A surface that mixes exposed aromatic rings with acidic and basic side chains poses a double problem: a binder has to cover the greasy parts while finding partners for the charges it pulls away from water. The site here, on a DUF4440 domain-containing protein from Bacillota, is such a surface, and the starting design is a helical minibinder of 91 residues. The structures and outcomes that follow are all model predictions, and experiments might show something different.

Target sequence: MKEKILTLEKNLYKLEYISNKEWLEKIIDNNFSECGKSGYLFYKKDTIESLLECTEDRPIKIYNYEYKKIDEKTYLVHYITKSQDKIYYRTSIWINNLELKLLYHQATEFHEKIDLIEY

Starting binder sequence: MTPAEREALHERVRRKARRFGASGIIPEPSDEVIDRMILAFDDVAAEGLDAASLDDYVVDRLLEILRRRLPEEQYEEAARAVAVMGDRAQF

Predicted starting complex, target first:
Amino acid sequence: MKEKILTLEKNLYKLEYISNKEWLEKIIDNNFSECGKSGYLFYKKDTIESLLECTEDRPIKIYNYEYKKIDEKTYLVHYITKSQDKIYYRTSIWINNLELKLLYHQATEFHEKIDLIEY
Amino acid sequence: MTPAEREALHERVRRKARRFGASGIIPEPSDEVIDRMILAFDDVAAEGLDAASLDDYVVDRLLEILRRRLPEEQYEEAARAVAVMGDRAQF
């Protein structure tokens, strides 16, 4: 599960995956919400519509990946991404009812100095 | 940029700004602010950047141009709209 979720998180930054509406509809929960780099709250429909308009890969690497099963069906992950001269601390909640789906994502600009370990 | 590509970009900017305003993600920007945003997209294109990409560098450049040209209240209105249009606004 740890490696499966890490792969899904990586794929969310790849044009090959985010250009595929069927894949996005499959992996994003109907109750999904996110507050990402922009600082605005988006829901499933708006997030998918915006992702489908992307034209390039997002050249990011995942650092300091942390994984925790918090109950029978719920997974909490944290990781760090770097963009230009800023770093972002990220949190995702995945729910595995019948299928594994992304329920929530948060990105917050990170101001602490930390060693980055690529995953 | 061709005249057709420029017009397509302008229509995309108007559509996205109004869509996110109507959905309540941001307060709907005024038509005046949308027109001023469109001029900033033209300036980014004139600098040789791919204004249609809406990547982080393009977004930062748009915001820098708009900050210099708009009074604070209109800048904040435009900045909210630009922030949600970027390819990197989600995640």

At the outset, the binder's F20, I25, I26, R80 and V84 gather around the target's strand residues Y40 and F42. Binder K16 and R19 face the acidic side of a target helix, binder D56 pairs with target K37, and the binder's terminal F91 lies among target L12, Y13, F32, L102 and H105. Each mutant is built on the best design so far, the incumbent, and its mutations are kept only if it does better. Mutations always refer to the binder.

D87E is predicted to reduce affinity. In the starting design, binder D87 sits in helix 4 with no lasting target contact, yet lengthening it by one methylene leaves the complex without a dependable pose. The contacts do not explain this, and the starting design remains the incumbent.

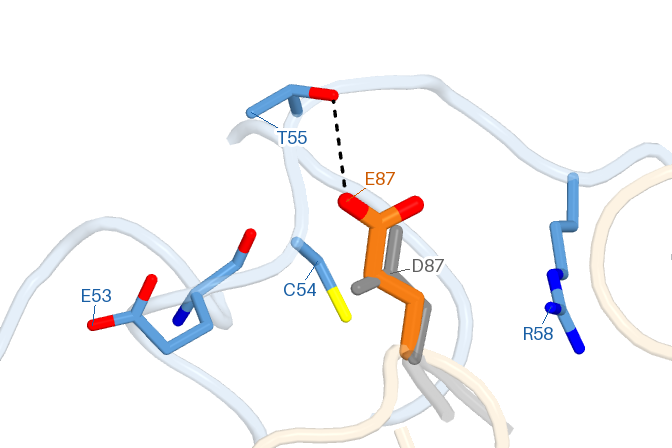
D87E near target E53, C54, T55 and R58, with the old side chain gray, the new one orange and target residues blue, as in all close-ups. Dashes in these pictures mark polar contacts in a single prediction; the text goes by what most predictions agree on, which may be fewer bonds.

K16R+Y57R+D60E seems, by prediction, to have higher affinity than the incumbent. In helix 1, binder R16 keeps the salt bridge to target E53 but loses the lysine's packing against it. In helix 3, R57 only grazes target Q84, as the tyrosine did, and E60 comes near the like charge of target D85. These changes hardly suggest a gain. A likelier source lies elsewhere, since binder D87 now hydrogen-bonds to the backbone of target S38 and rests against target F42. No single mutation can take the credit, and all three are carried forward.

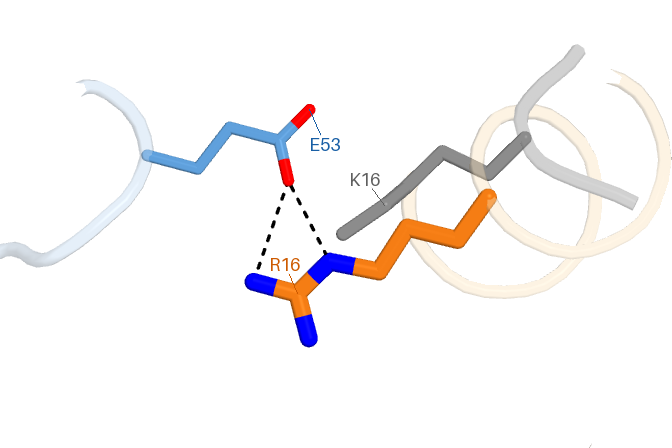
K16R beside target E53.

V84H+R88K falls far short of the incumbent in predicted binding. Both positions lie in helix 4, where binder V84 nestles against target Y40 and F42, and binder R88 lies along target F42 and S50 while forming a salt bridge with target E34. The mutant has no reliable placement. A polar imidazole may suit the aromatic patch poorly, and lysine keeps the charge without arginine's broad hydrogen-bonding head, so either could be responsible.

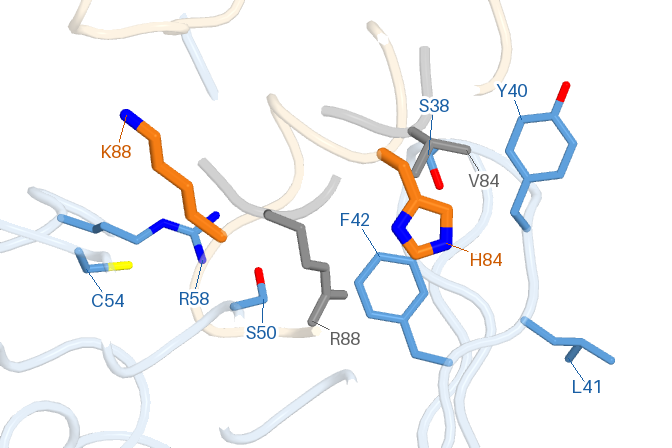
V84H+R88K among target S38, Y40, L41, F42, S50, C54 and R58.

With F20Y+I26E+D55F, the binder is expected to hold the target much more loosely. Binder F20 in helix 1 had touched target F42, loop residue I26 had leaned on target Y40, and loop residue D55 had hydrogen-bonded to target Q84. No trustworthy complex emerges. Plausibly, the first two mutations make a greasy contact too polar, while the third takes away a hydrogen bond acceptor.

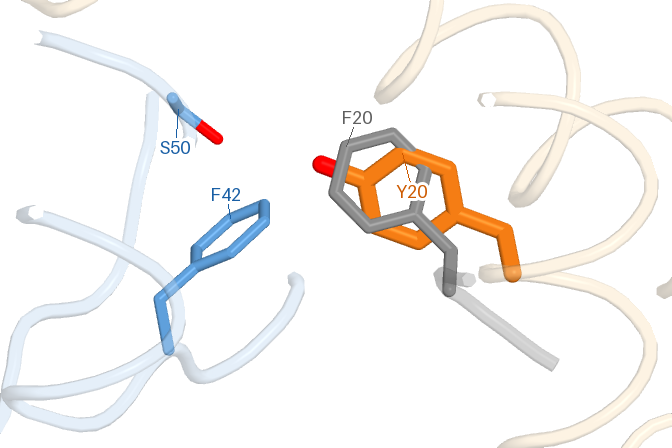
F20Y near target F42 and S50, with the mutant laid onto the earlier design's pose.

S23T weakens predicted affinity. Binder S23, in helix 1, merely brushes target D46, and with threonine the binding mode becomes uncertain. So light a contact explains little, although a beta-branched side chain is generally less comfortable in a helix and might disturb the loop that follows.

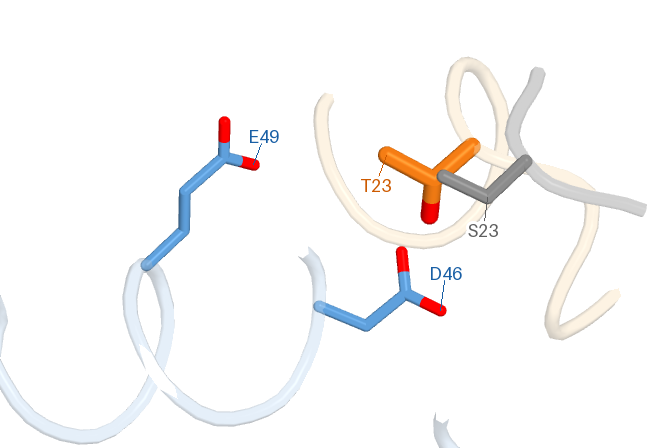
S23T beside target D46 and E49.

R16Q+E60D may, the modelling suggests, make the binder far more potent at binding the target. Binder Q16 replaces the salt bridge to target E53 with a neutral hydrogen bond. Position 60 returns to its original aspartate, which now pairs with target K86 where the glutamate had sat near target D85. Exchanging repulsion for attraction probably helps, though the two mutations cannot be separated.

The binder's far end also resettles. Its R88 gains a hydrogen bond to target T47, its Q90 makes a backbone hydrogen bond with target K37, and its F91 moves from target Y13 and H105 toward target S50. Binder A89 gives up a backbone hydrogen bond to target R58. This mutant becomes the incumbent, differing from the start by K16Q+Y57R.

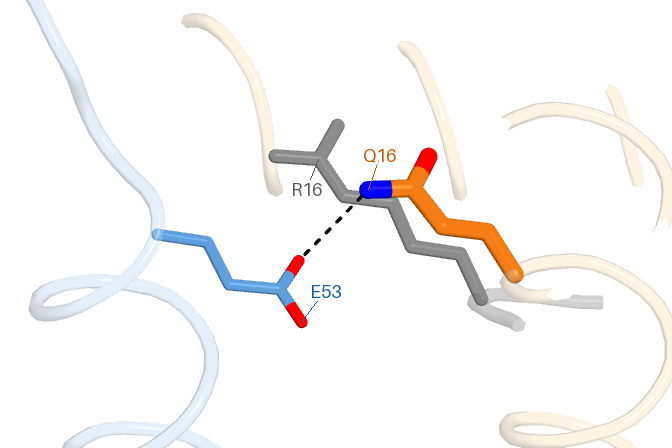
R16Q beside target E53.

F20Y+R80F+F91Q is computed to be strongly affinity-reducing. Binder F20 by now only skims target S50, whereas R80 in helix 4 lies against target Y40. Binder F91 touches target S50 and L51, with its backbone hydrogen-bonded to target R58 and R90. The mutant cannot be placed with any assurance, so we cannot tell which change matters. Glutamine could in principle keep those backbone bonds, but it offers little nonpolar surface for the leucine.

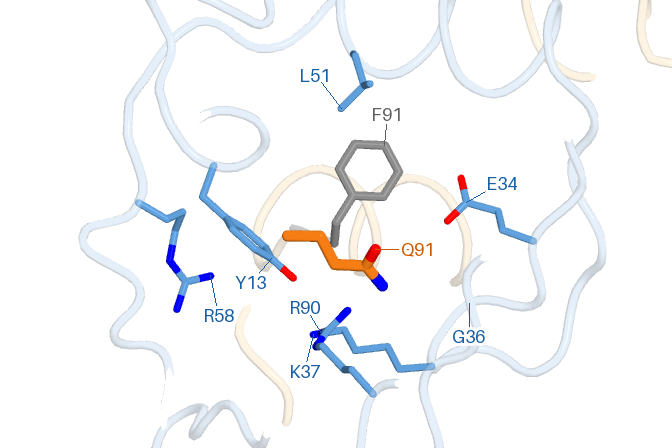
F91Q among target Y13, E34, G36, K37, L51, R58 and R90.

R19Q+V84Q+R88V appears to have much lower predicted affinity than the incumbent. Binder R19 had bridged target E49 and E53, V84 had covered target Y40 and F42, and R88 had reached target E34 and T47. The pose is now unresolved. Removing positive charges opposite acids while putting an amide against aromatic rings is a plausible cause.

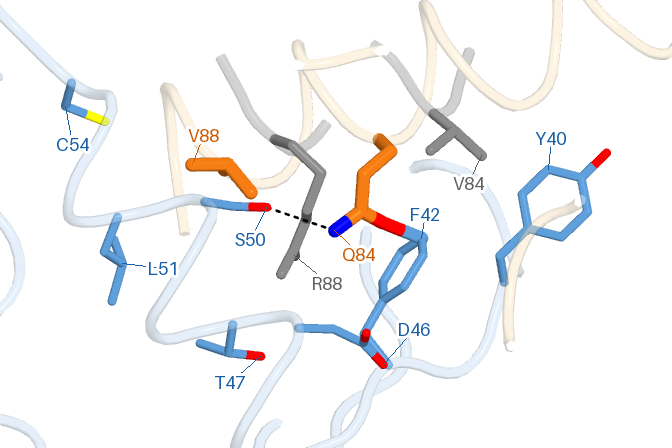
R88V+V84Q among target Y40, F42, D46, T47, S50, L51 and C54.

D56P underperforms the incumbent in modelled binding. In helix 3, binder D56 forms a salt bridge with target K37 and hydrogen bonds with target S83 and Y88. Proline can do neither and simply rests against target Q84 and K86. The bond from binder D60 to target K86 also goes, as does that from binder R88 to target T47. New hydrogen bonds, from binder S23 to target D46 and binder R57 to target Q84, apparently do not make up for the missing carboxylate.

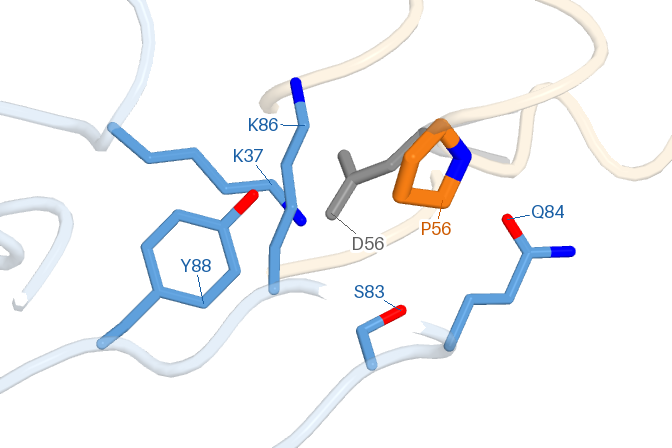
D56P among target K37, S83, Q84, K86 and Y88.

For R57K+R80H, the prediction is looser binding. Locally both changes look harmless: binder K57 makes fuller contact with target Q84, and H80 stays against target Y40 while adding a hydrogen bond to it. Binder R88, however, loses its hydrogen bond to target T47. That may contribute, but the contacts explain the result only weakly, a reminder that a new hydrogen bond is no guarantee of a better design.

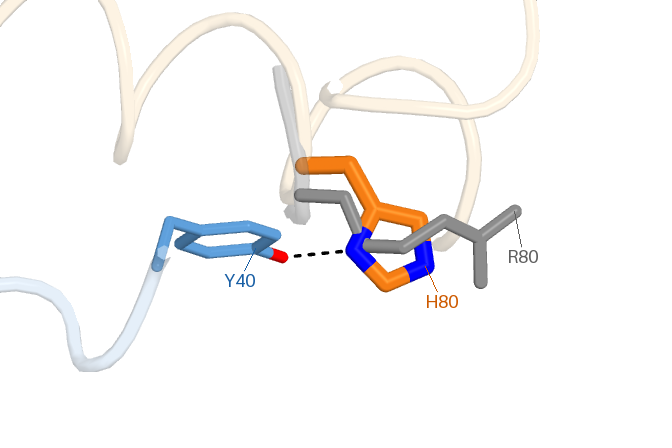
R80H beside target Y40.

R88M greatly weakens predicted affinity. This single mutation is informative because methionine still lies against target F42 and S50 but cannot make the salt bridge to target E34 or the hydrogen bond to target T47. Binder F91 also drifts from target S50 toward L12 and H105, and binder Q90 lets go of target K37. The inference is that position 88 needs arginine's polar head as well as its long stem.

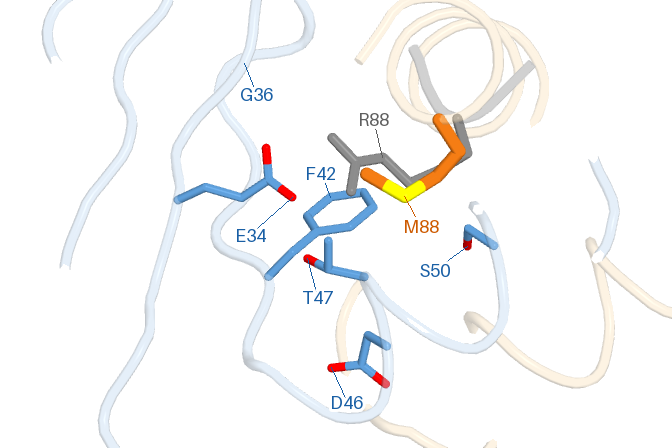
R88M among target E34, G36, F42, D46, T47 and S50.

I26F+D87T is expected to render the binder much less potent. In the incumbent, binder D87 tucks against target G36, K37, S38 and F42, hydrogen-bonding to the backbone of K37 and S38 and to the S38 side chain. A carboxylate suits such a cluster of donors, and threonine is a poor substitute. Phenylalanine may also be too bulky where binder I26 met target Y40. With no convincing pose for the mutant, both remain conjectures.

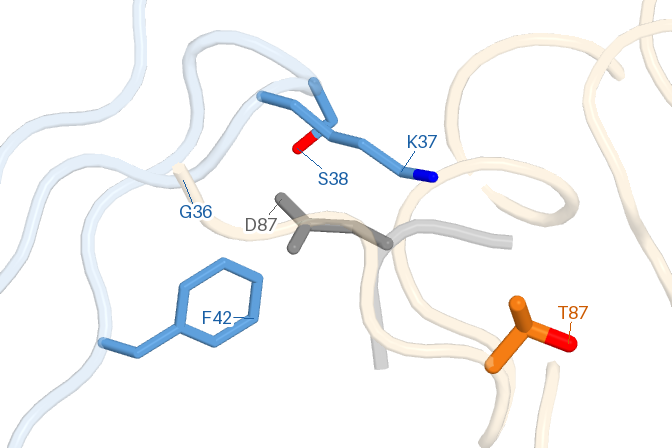
D87T near target G36, K37, S38 and F42, with the mutant laid onto the earlier design's pose.

V84Q+R88G+A89L is predicted to reduce affinity sharply, and its placement is unclear. Glutamine again replaces the binder valine that covers target Y40 and F42, while leucine adds bulk where binder A89 just reached target C54. Glycine removes the whole side chain that served target E34, T47, F42 and S50, and may loosen helix 4. Given the R88M result, losing the arginine could be enough by itself.

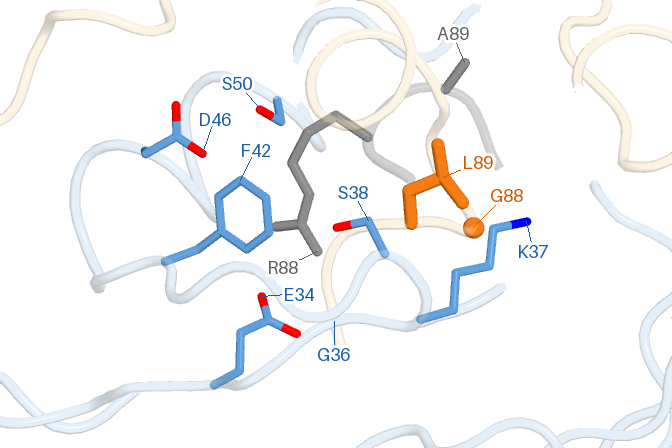
R88G+A89L near target E34, G36, K37, S38, F42, D46 and S50, with the mutant laid onto the earlier design's pose.

Q16F+R19D comes out far below the incumbent in computed affinity. Phenylalanine cannot reproduce binder Q16's hydrogen bond to target E53, and aspartate puts a negative charge where binder R19 paired with target E49 and E53. No settled complex is found. Repulsion from the acidic helix is the natural reading, though the charge reversal is not tested alone.

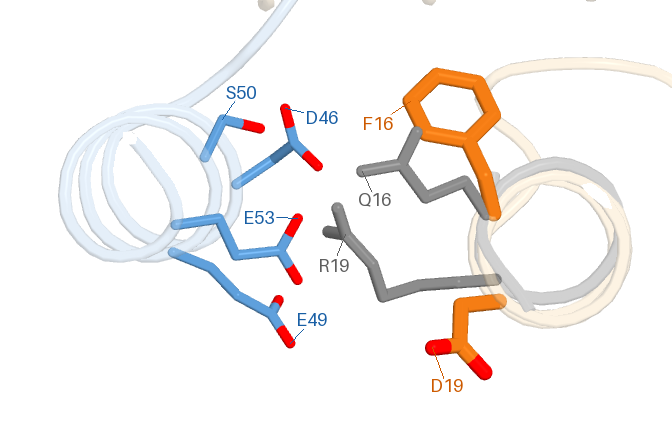
R19D+Q16F near target D46, E49, S50 and E53, with the mutant laid onto the earlier design's pose.

F20L+D87S trails the incumbent badly in predicted binding, again without a credible pose. Binder F20 has only a glancing contact with target S50, so suspicion falls on the loss of binder D87's hydrogen bonds to target K37 and S38. Glutamate, threonine and serine have now each accompanied a decline at position 87, which suggests that both length and charge matter. An effect of F20L on the binder's own fold cannot be excluded.

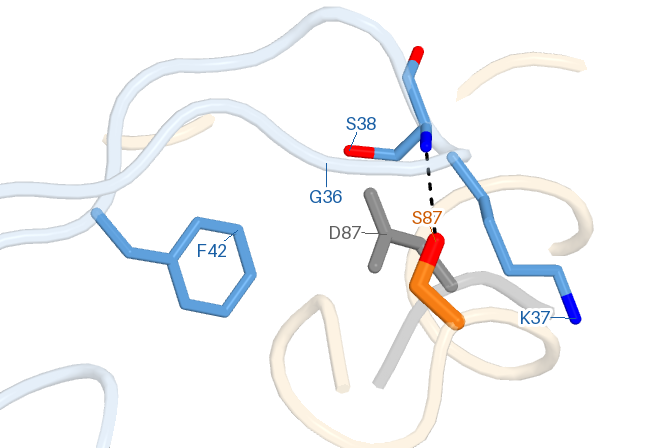
D87S beside target G36, K37, S38 and F42.

With D56E+F91Y, the binder is modelled as holding the target far more loosely. Binder E56 keeps its charge and still touches target K86, but loses the bonds to target K37, S83 and Y88. Binder Y91 leaves target S50 and L51 for L12, Y13, L102 and H105, hydrogen-bonding to target E9, S92 and H105. Meanwhile binder D60 parts from target K86, D87 from target F42, and R88 from target T47. The tyrosine's well-filled niche seems not to repay these losses, whichever mutation causes them.

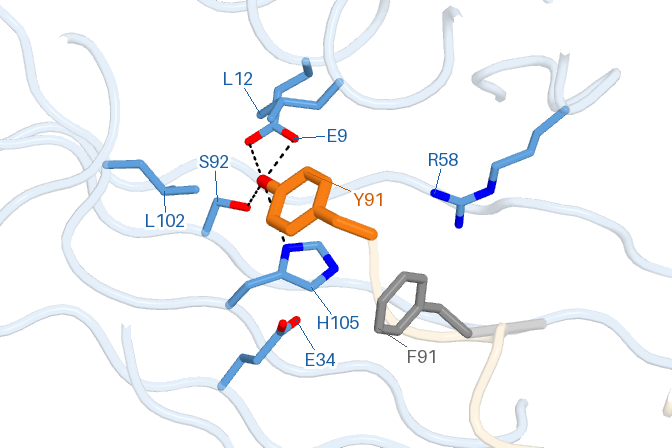
F91Y among target E9, L12, E34, R58, S92, L102 and H105, with the old binder laid onto the new pose.

I25L severely weakens predicted affinity. Moving one branch point shifts this binder loop residue from target F42 and D46 to target L41 and F42. The consequences reach helix 4, where binder R88 leaves target E34 and F42 and approaches the like charge of target R58, and binder D87 loses its packing against target K37. Isoleucine's shape probably helps hold the whole binder in register.

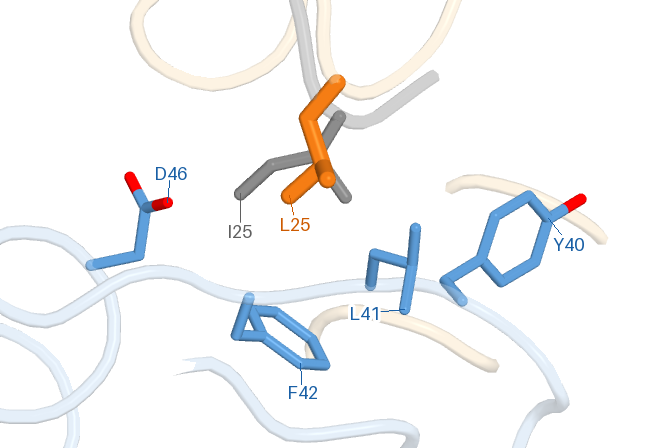
I25L among target Y40, L41, F42 and D46.

R57K+R88K+F91L is likely, on prediction, to make the binder far less potent. Binder K57 rests against target Q84, and L91 settles among target L12, F32, L102 and H105 without the earlier backbone hydrogen bonds. Binder K88 touches target C54 and keeps none of the arginine's contacts, while binder D87 and Q90 lose some of their hold on target K37. Although the mutations are confounded, positive charge alone evidently does not preserve position 88's link to target E34.

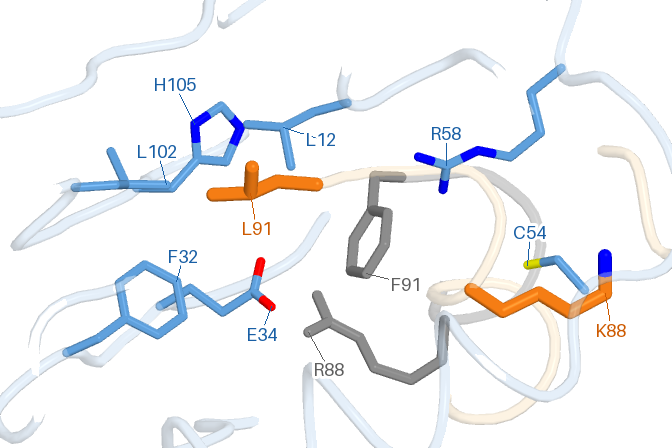
F91L+R88K among target L12, F32, E34, C54, R58, L102 and H105, with the old binder laid onto the new pose.

F91R is predicted to enhance affinity. The binder's terminal residue gives up its contact with target S50 and L51, keeps its backbone hydrogen bonds to target R58 and R90, and gains a salt bridge with target E34. Binder Q90 also settles against target R58. The new ion pair, which glutamine, tyrosine and leucine cannot form, presumably outweighs the nearby positive charge of target R90. The mutation is kept.

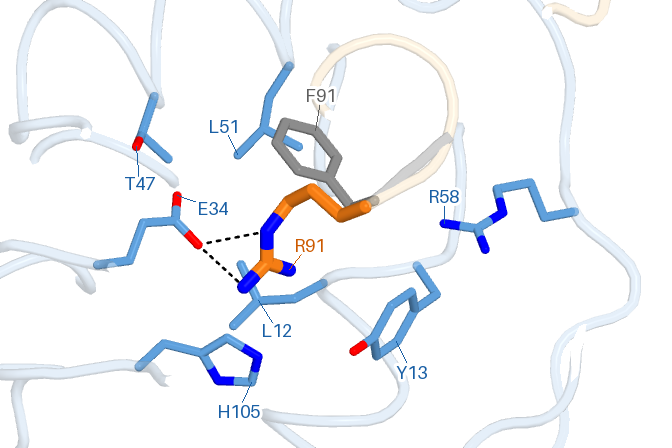
F91R among target L12, Y13, E34, T47, L51, R58 and H105.

This last incumbent is the best design overall. It differs from the start by K16Q+Y57R+F91R, is predicted to bind far better, and has a confidently modelled interface.

Final binder sequence: MTPAEREALHERVRRQARRFGASGIIPEPSDEVIDRMILAFDDVAAEGLDAASLDDRVVDRLLEILRRRLPEEQYEEAARAVAVMGDRAQR

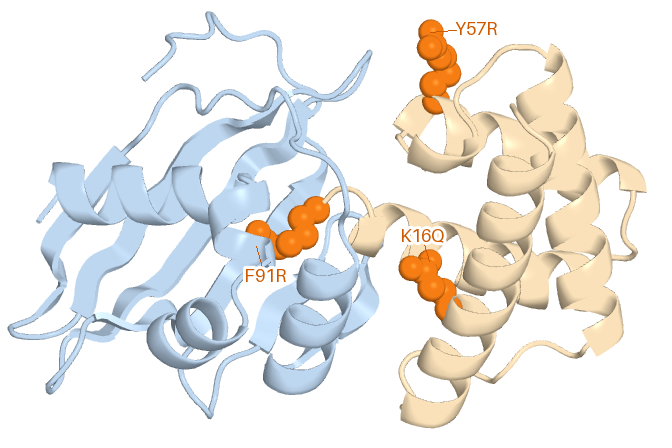
The whole final complex, with the target pale blue, the binder pale orange and the side chains that differ from the start as orange spheres.

The predictions favor a binder that covers the target's aromatic patch and surrounds it with closely fitted polar contacts. Over target Y40 and F42, they favor compact branched side chains, binder I25, I26 and V84, with R80 alongside. Target E34 is best served by arginines at binder positions 88 and 91. Short carboxylates suit binder position 87, against the target's K37 and S38 backbone, position 56, among target K37, S83 and Y88, and position 60, opposite target K86. Binder R15 and R19 answer the acidic target helix, where a neutral donor at position 16 suffices, and binder D55 and R57 meet target Q84.

The clearest things to avoid, from single mutations, are leucine at binder position 25, threonine at 23, proline at 56, glutamate at 87 and methionine at 88. Combined mutations warn more tentatively against polar groups on the aromatic patch, an acid at 19, and filling the pocket by target L12 and H105 at the expense of the polar network. On this target, the predictions reward exact reach and shape, so even conservative substitutions deserve caution.